# Substitutions in a minibinder against a TlpA family reductase

The target was a TlpA family protein disulfide reductase from Burkholderiales.

Target sequence: MLAAAGTASAAALEPGTLAPDIALPQANLPIGRLSDLRGRVVYLDFWASWCGPCRLSFPWMARLQANHQARGLQVLALNLDERRADADAFLARTPAAFGVAFDASGEGAKRFGVKGMPSSALIDANGRLLWQHRGFRLDEAPELERRIVEALPRQ

Starting binder: PRYFRRFRRYLREDGDDELLRRDERDLLRRVRQNLRSQRRFDRRVFGDDDDDDDDEDDEEEDRRLDRFFEYYEEIDDDFLGYNLVEYLKQQ

Folding the sequences together gives this model.
Amino acid sequence: MLAAAGTASAAALEPGTLAPDIALPQANLPIGRLSDLRGRVVYLDFWASWCGPCRLSFPWMARLQANHQARGLQVLALNLDERRADADAFLARTPAAFGVAFDASGEGAKRFGVKGMPSSALIDANGRLLWQHRGFRLDEAPELERRIVEALPRQ
Amino acid sequence: PRYFRRFRRYLREDGDDELLRRDERDLLRRVRQNLRSQRRFDRRVFGDDDDDDDDEDDEEEDRRLDRFFEYYEEIDDDFLGYNLVEYLKQQ
């Protein structure tokens, strides 16, 4: 009897457990899966071109990347558009100064249980999920950054 | 503040669009498109069968928005209200 081995179930995500090792297709970094970022703390953002509020977080994420890159932060924004051209049009108007990947299948979003956008997750350097956050508001940004900085190695 | 609940009421009650400025009407149109796109995404990715969206008169459209609105409020996301204010400030 052959059991299908190795398909990780999209179980309920509990803080402290390993985050799903999702694919990161067509990334602007030399990576192909989330596990390729072991050793860095990852702020994973889920976005789509039709998500108006997703535009508000991009300048903040660019600052986040610039301010904390040296301490081991990697911002990665995973696009969920069905058509790549729509994502490209968004990026032409809202440049990303951080990691971007594109997954029209939505499988990564499904594994993270992403039903509303924008949505984000923080993943530590060992690949463990620290927290997830739904939405993005400018008045929440300082607290989100504080929580991200707490996960970074001290200098 | 919970702008989403206030804005949801405006969307549900089909407020008199003639009282809105042109840029406000344009923004409302974009918000409605965003809500439809979110439902399409949920169906595509999670297999949520909110049925054939082509059941098509305006009253059925309003009922679809109501069901989507209930789902979105369950998520407790303020993005529409807060982002509407920020968007208007930048116009």

All structures and binding effects described here were computed predictions, plausible perhaps, but never measured.

1. The first mutant combined S37M, I75Y, D78Y and N83L. The starting binder, which served as the baseline, could not be placed reliably on the target, so its contacts were unknown. Predicted affinity was essentially unchanged. M37 lay against target W50, while Y75 met target F136 and R137 and hydrogen-bonded to the F136 backbone. None of the substitutions was kept.

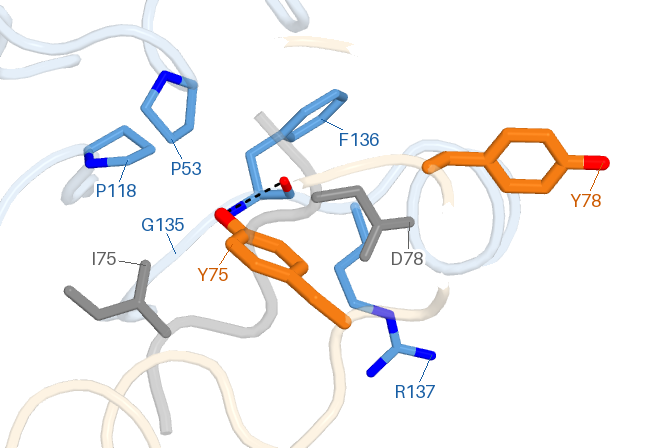
I75Y and D78Y near target F136 and R137, with the old binder overlaid on the new pose, old side chains gray, new ones orange and target residues blue. In every panel, a dashed line is a polar contact in that particular model; the text counts only contacts that most of the models share.

2. Q38W and F46M altered two residues of binder helix 3 whose partners were undefined. The pair was predicted to be tolerated, without benefit. Placement remained uncertain, and the baseline stood.

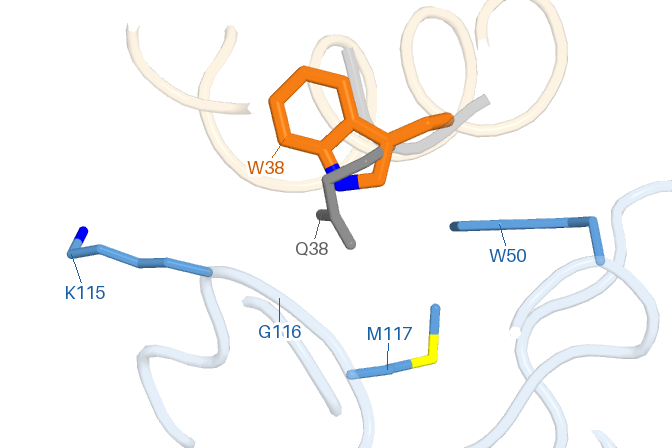
Q38W beside target W50, K115 and M117.

3. V45F enlarged a helix 3 side chain, and D48S removed a charge from the following loop. Predicted affinity fell. With neither binder reliably docked, contacts offered no explanation.

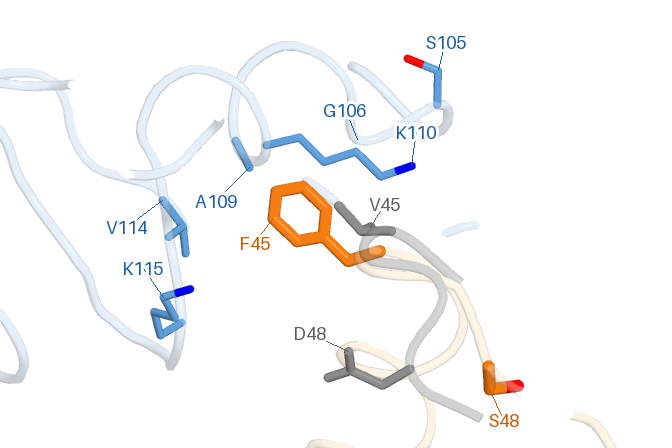
V45F and D48S near target G106, A109 and K110.

4. F41Q, R44Y and F46I in helix 3 accompanied Y82W in helix 5. This mutant was predicted to bind worse. It had no dependable binding geometry, and the cause remained open.

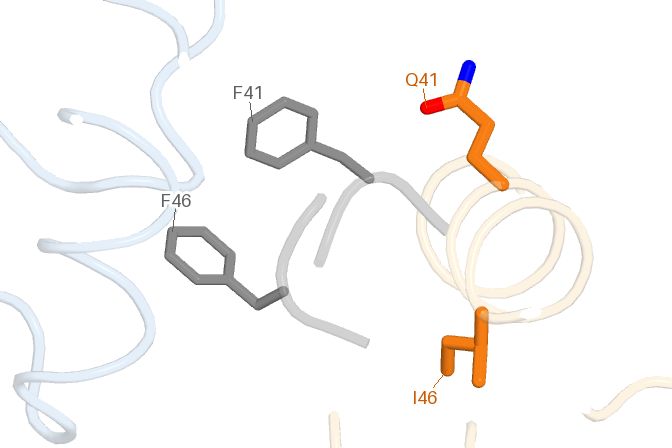
F46I and F41Q, with the old binder overlaid and no target residue close enough to show.

5. F41W, D42E, R44M and E86K were next applied to the starting binder. Together they were predicted to be damaging, again without trustworthy contacts to interpret.

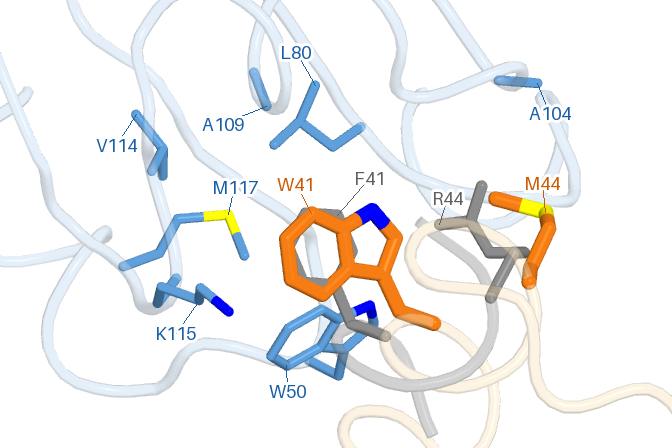
F41W and R44M near target W50, L80 and A104.

6. D42E lengthened an acidic side chain and Y87W enlarged an aromatic one, both at sites without established contacts. Predicted affinity rose, and this mutant became the baseline. The binder now had a defined position, although E42 only grazed target K115 and W87 found no consistent partner. Glutamate's longer reach toward the lysine may have helped, but so faint a contact explained little.

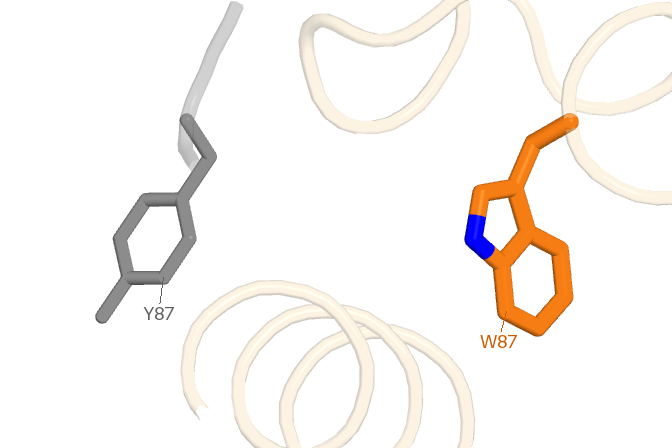
Y87W, with the old binder overlaid and no target residue nearby.

7. S37H, F46Y, E74R and E86Q followed. S37 had rested on target W50, and F46 on target K110, G113, V114 and K115; neither glutamate had a lasting contact. The mutant was predicted to bind far better, and all four substitutions entered the baseline. The binder shifted, with H37 still against W50. Y46 retained the phenylalanine's partners and added a hydrogen bond to the V114 backbone, while Q86 settled against target G52, P53 and L56. Elsewhere, binder F41 reached target A109, and binder Y72 hydrogen-bonded to the backbone of target G116. The added hydroxyl may have anchored the ring at 46, and a neutral amide probably suited the uncharged patch at 86 better than a carboxylate, but no substitution was tested alone.

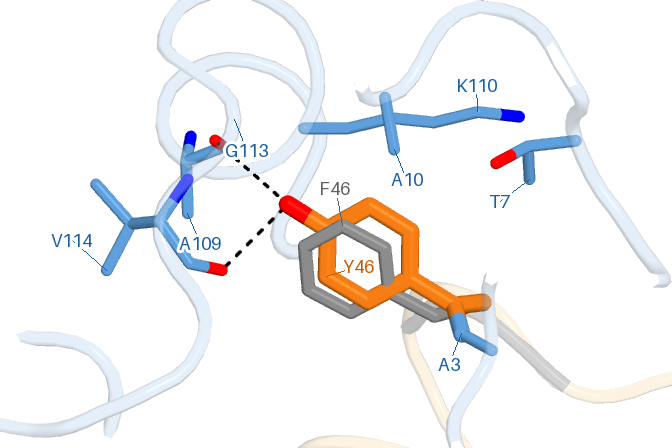
F46Y beside target K110, G113 and V114.

8. The next substitutions were N34L, H37F, Y71R and F79M. N34 had hydrogen-bonded to the backbone of target W50, which H37 also touched. Y71 had brushed target K115, and F79 had covered target G116, M117 and R134. Predicted affinity fell sharply. F37 stayed against W50, but L34 lost the hydrogen bond, R71 and M79 disengaged, and binder Y72 lost its bond to G116. Removing the amide at 34 or the broad ring at 79 plausibly loosened the interface.

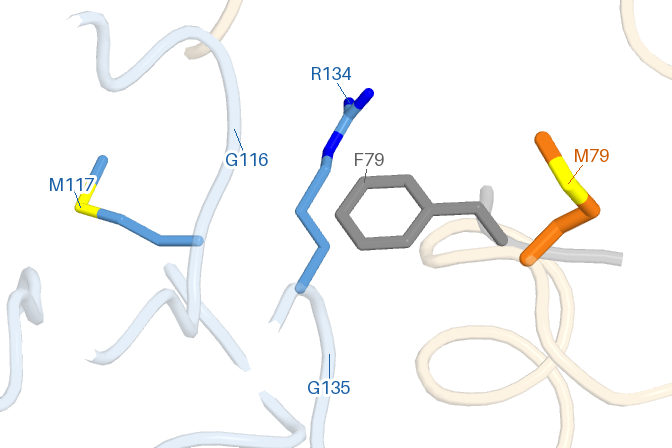
F79M near target G116, M117 and R134.

9. R44L, Y46P, R67H and Y82F were made together. R44 had hydrogen-bonded to the backbone of target L80 and A104, and Y46 to that of V114. Y82 had leaned on target P53 and R137, while R67 had no regular partner. The set was predicted to be severely damaging, and the binder could no longer be placed reliably. Proline probably disturbed helix 3 besides removing a ring, and leucine could not reproduce arginine's side-chain hydrogen bonds.

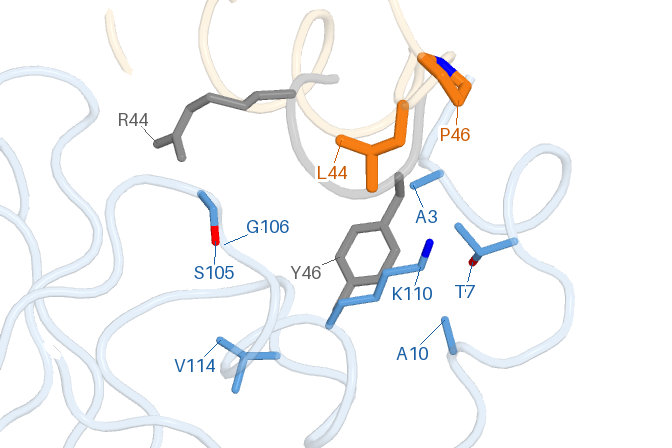
Y46P and R44L overlaid on the baseline pose, near target G106, K110 and V114.

10. L11A shortened a helix 1 residue with no persistent target contact, and I75Q replaced one that skimmed target R134. The mutant was predicted to bind much worse. Q75 still only skimmed R134, but the binder moved, losing contacts made by its F41, E42 and Y72. L11 may have supported the binder's own fold, since local contacts did not explain the loss.

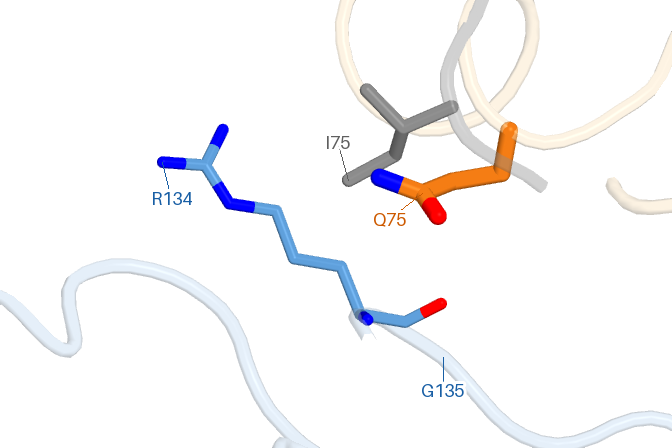
I75Q beside target R134 and G135, with the old binder overlaid.

11. E42P, Y46N, R67E and Q86E came next. E42 had lain against target K115, Y46 against the stretch around target V114, and Q86 against target G52, P53 and L56. Predicted affinity fell steeply, and no credible binding arrangement remained. A proline within the helix, loss of the ring at 46 and restored charge at 86 were all plausible causes.

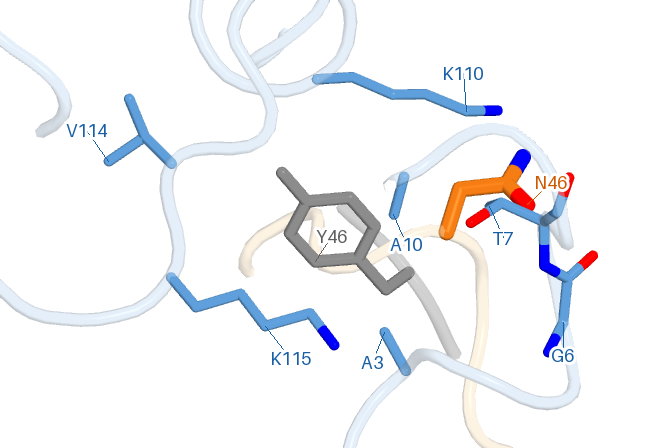
Y46N overlaid on the baseline pose, near target K110, V114 and K115.

12. Q38A trimmed a residue touching target W50, and I75Q revisited the marginal contact with target R134. The pair was predicted to be tolerated, and the baseline was retained. A38 still met W50, Q75 hydrogen-bonded to R134, and binder D78 formed a salt bridge with target R137. Such polar contacts may only have repaid the cost of displacing water. The result implicated L11A in mutant 10, unless Q38A compensated for I75Q here.

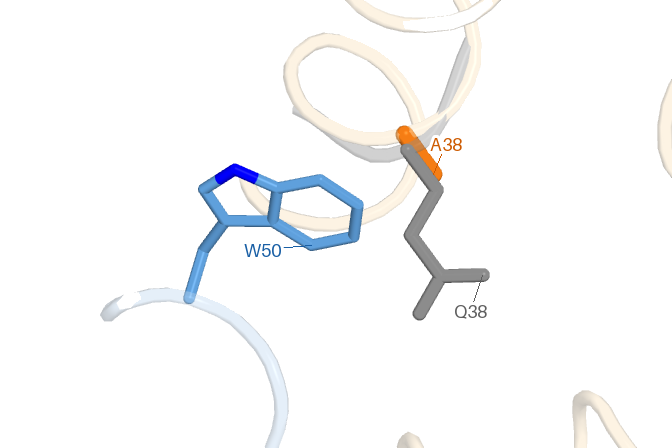
Q38A beside target W50.

13. H37E, R67E, Y72F and W87A were combined. H37 and W87 had both contacted target W50, W87 also met target G52, and Y72 had bonded to the backbone of target G116. The mutant was predicted to bind far worse. In a shifted pose, E37 remained on W50 and E67 grazed target R134, but F72 and A87 made no sustained contact, and binder F79 left target G116 and M117. Losing the hydroxyl and the indole likely mattered, although the charge changes could have contributed.

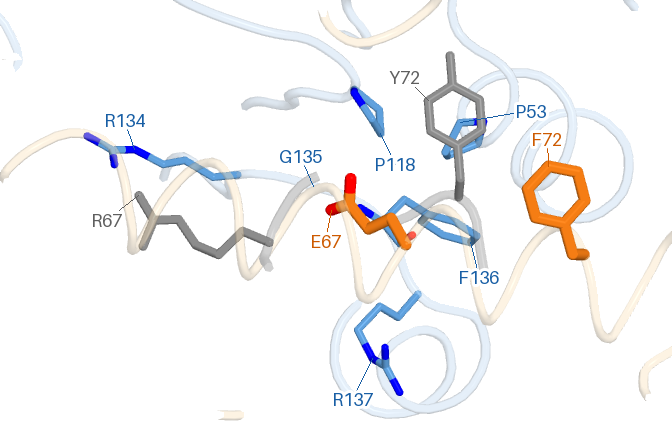
Y72F and R67E near target P118, R134 and F136, with the old binder overlaid.

14. Y46A, Y82R, N83L and Q90H replaced four contacting residues. Y82 had touched target P53 and R137, while Y46, N83 and Q90 had hydrogen-bonded to the target backbone at V114, M117 and G52, respectively. Predicted affinity fell greatly, and the binder's position became uncertain. Stripping aromatic surface and backbone partners from two helices at once probably left too little to hold it.

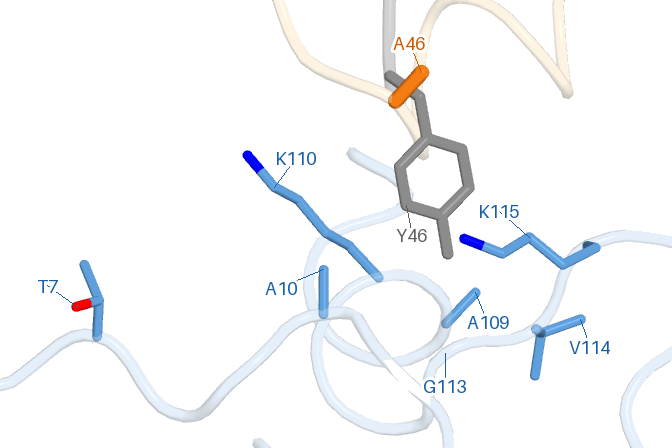
Y46A near target K110, V114 and K115.

15. E42R, F79D, N83K and Q86A were introduced together. E42 had contacted target K115, F79 and N83 had shared target M117, and N83 and Q86 had shared target P53. The combination was predicted to be highly damaging. The binder shifted, and although R42 hydrogen-bonded to the K115 backbone, all three new helix 5 residues lost contact. Charges at 79 and 83 were probably ill suited to the nonpolar methionine and proline, and alanine may have been too short at 86.

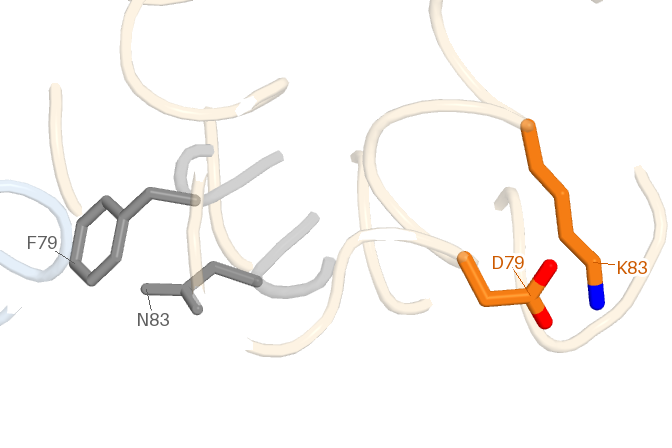
F79D and N83K, with the old binder overlaid and no target residue within drawing range.

The best design overall was mutant 7, carrying S37H, D42E, F46Y, E74R, E86Q and Y87W. It had a confidently modelled interface and was predicted to bind far better than the starting binder.

Final sequence: PRYFRRFRRYLREDGDDELLRRDERDLLRRVRQNLRHQRRFERRVYGDDDDDDDDEDDEEEDRRLDRFFEYYERIDDDFLGYNLVQWLKQQ

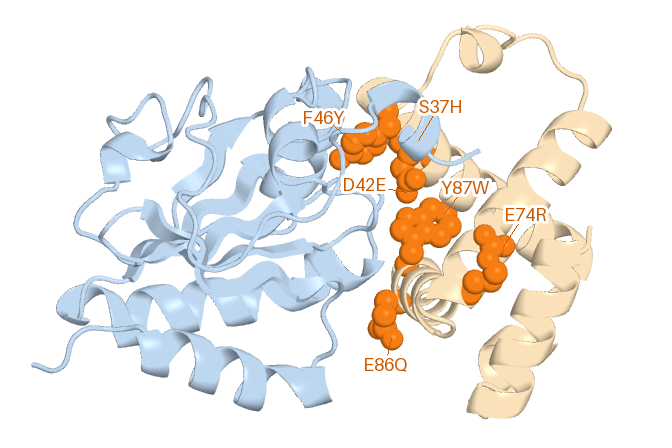
The final complex, with the target pale blue, the binder pale orange and the substituted side chains as orange spheres.

The predictions favored aromatic side chains laid against the target's loops, together with hydrogen bonds to its backbone, although grouped substitutions left individual contributions uncertain. On binder helix 3, this meant phenylalanine at 41 against target W50, L80 and M117, glutamate at 42 beside K115, tyrosine at 46 by V114, and backbone-bonding asparagine and arginine at 34 and 44. Binder Y72 bonded to target G116, and binder D76 paired with target R134. Helix 5 supplied rings at 79, 82 and 87, and neutral amides at 83, 86 and 90 around target G52 and P53. The predictions disfavored combinations that put proline in helix 3, removed these rings or backbone bonds, charged the contact face of helix 5, or shortened binder L11.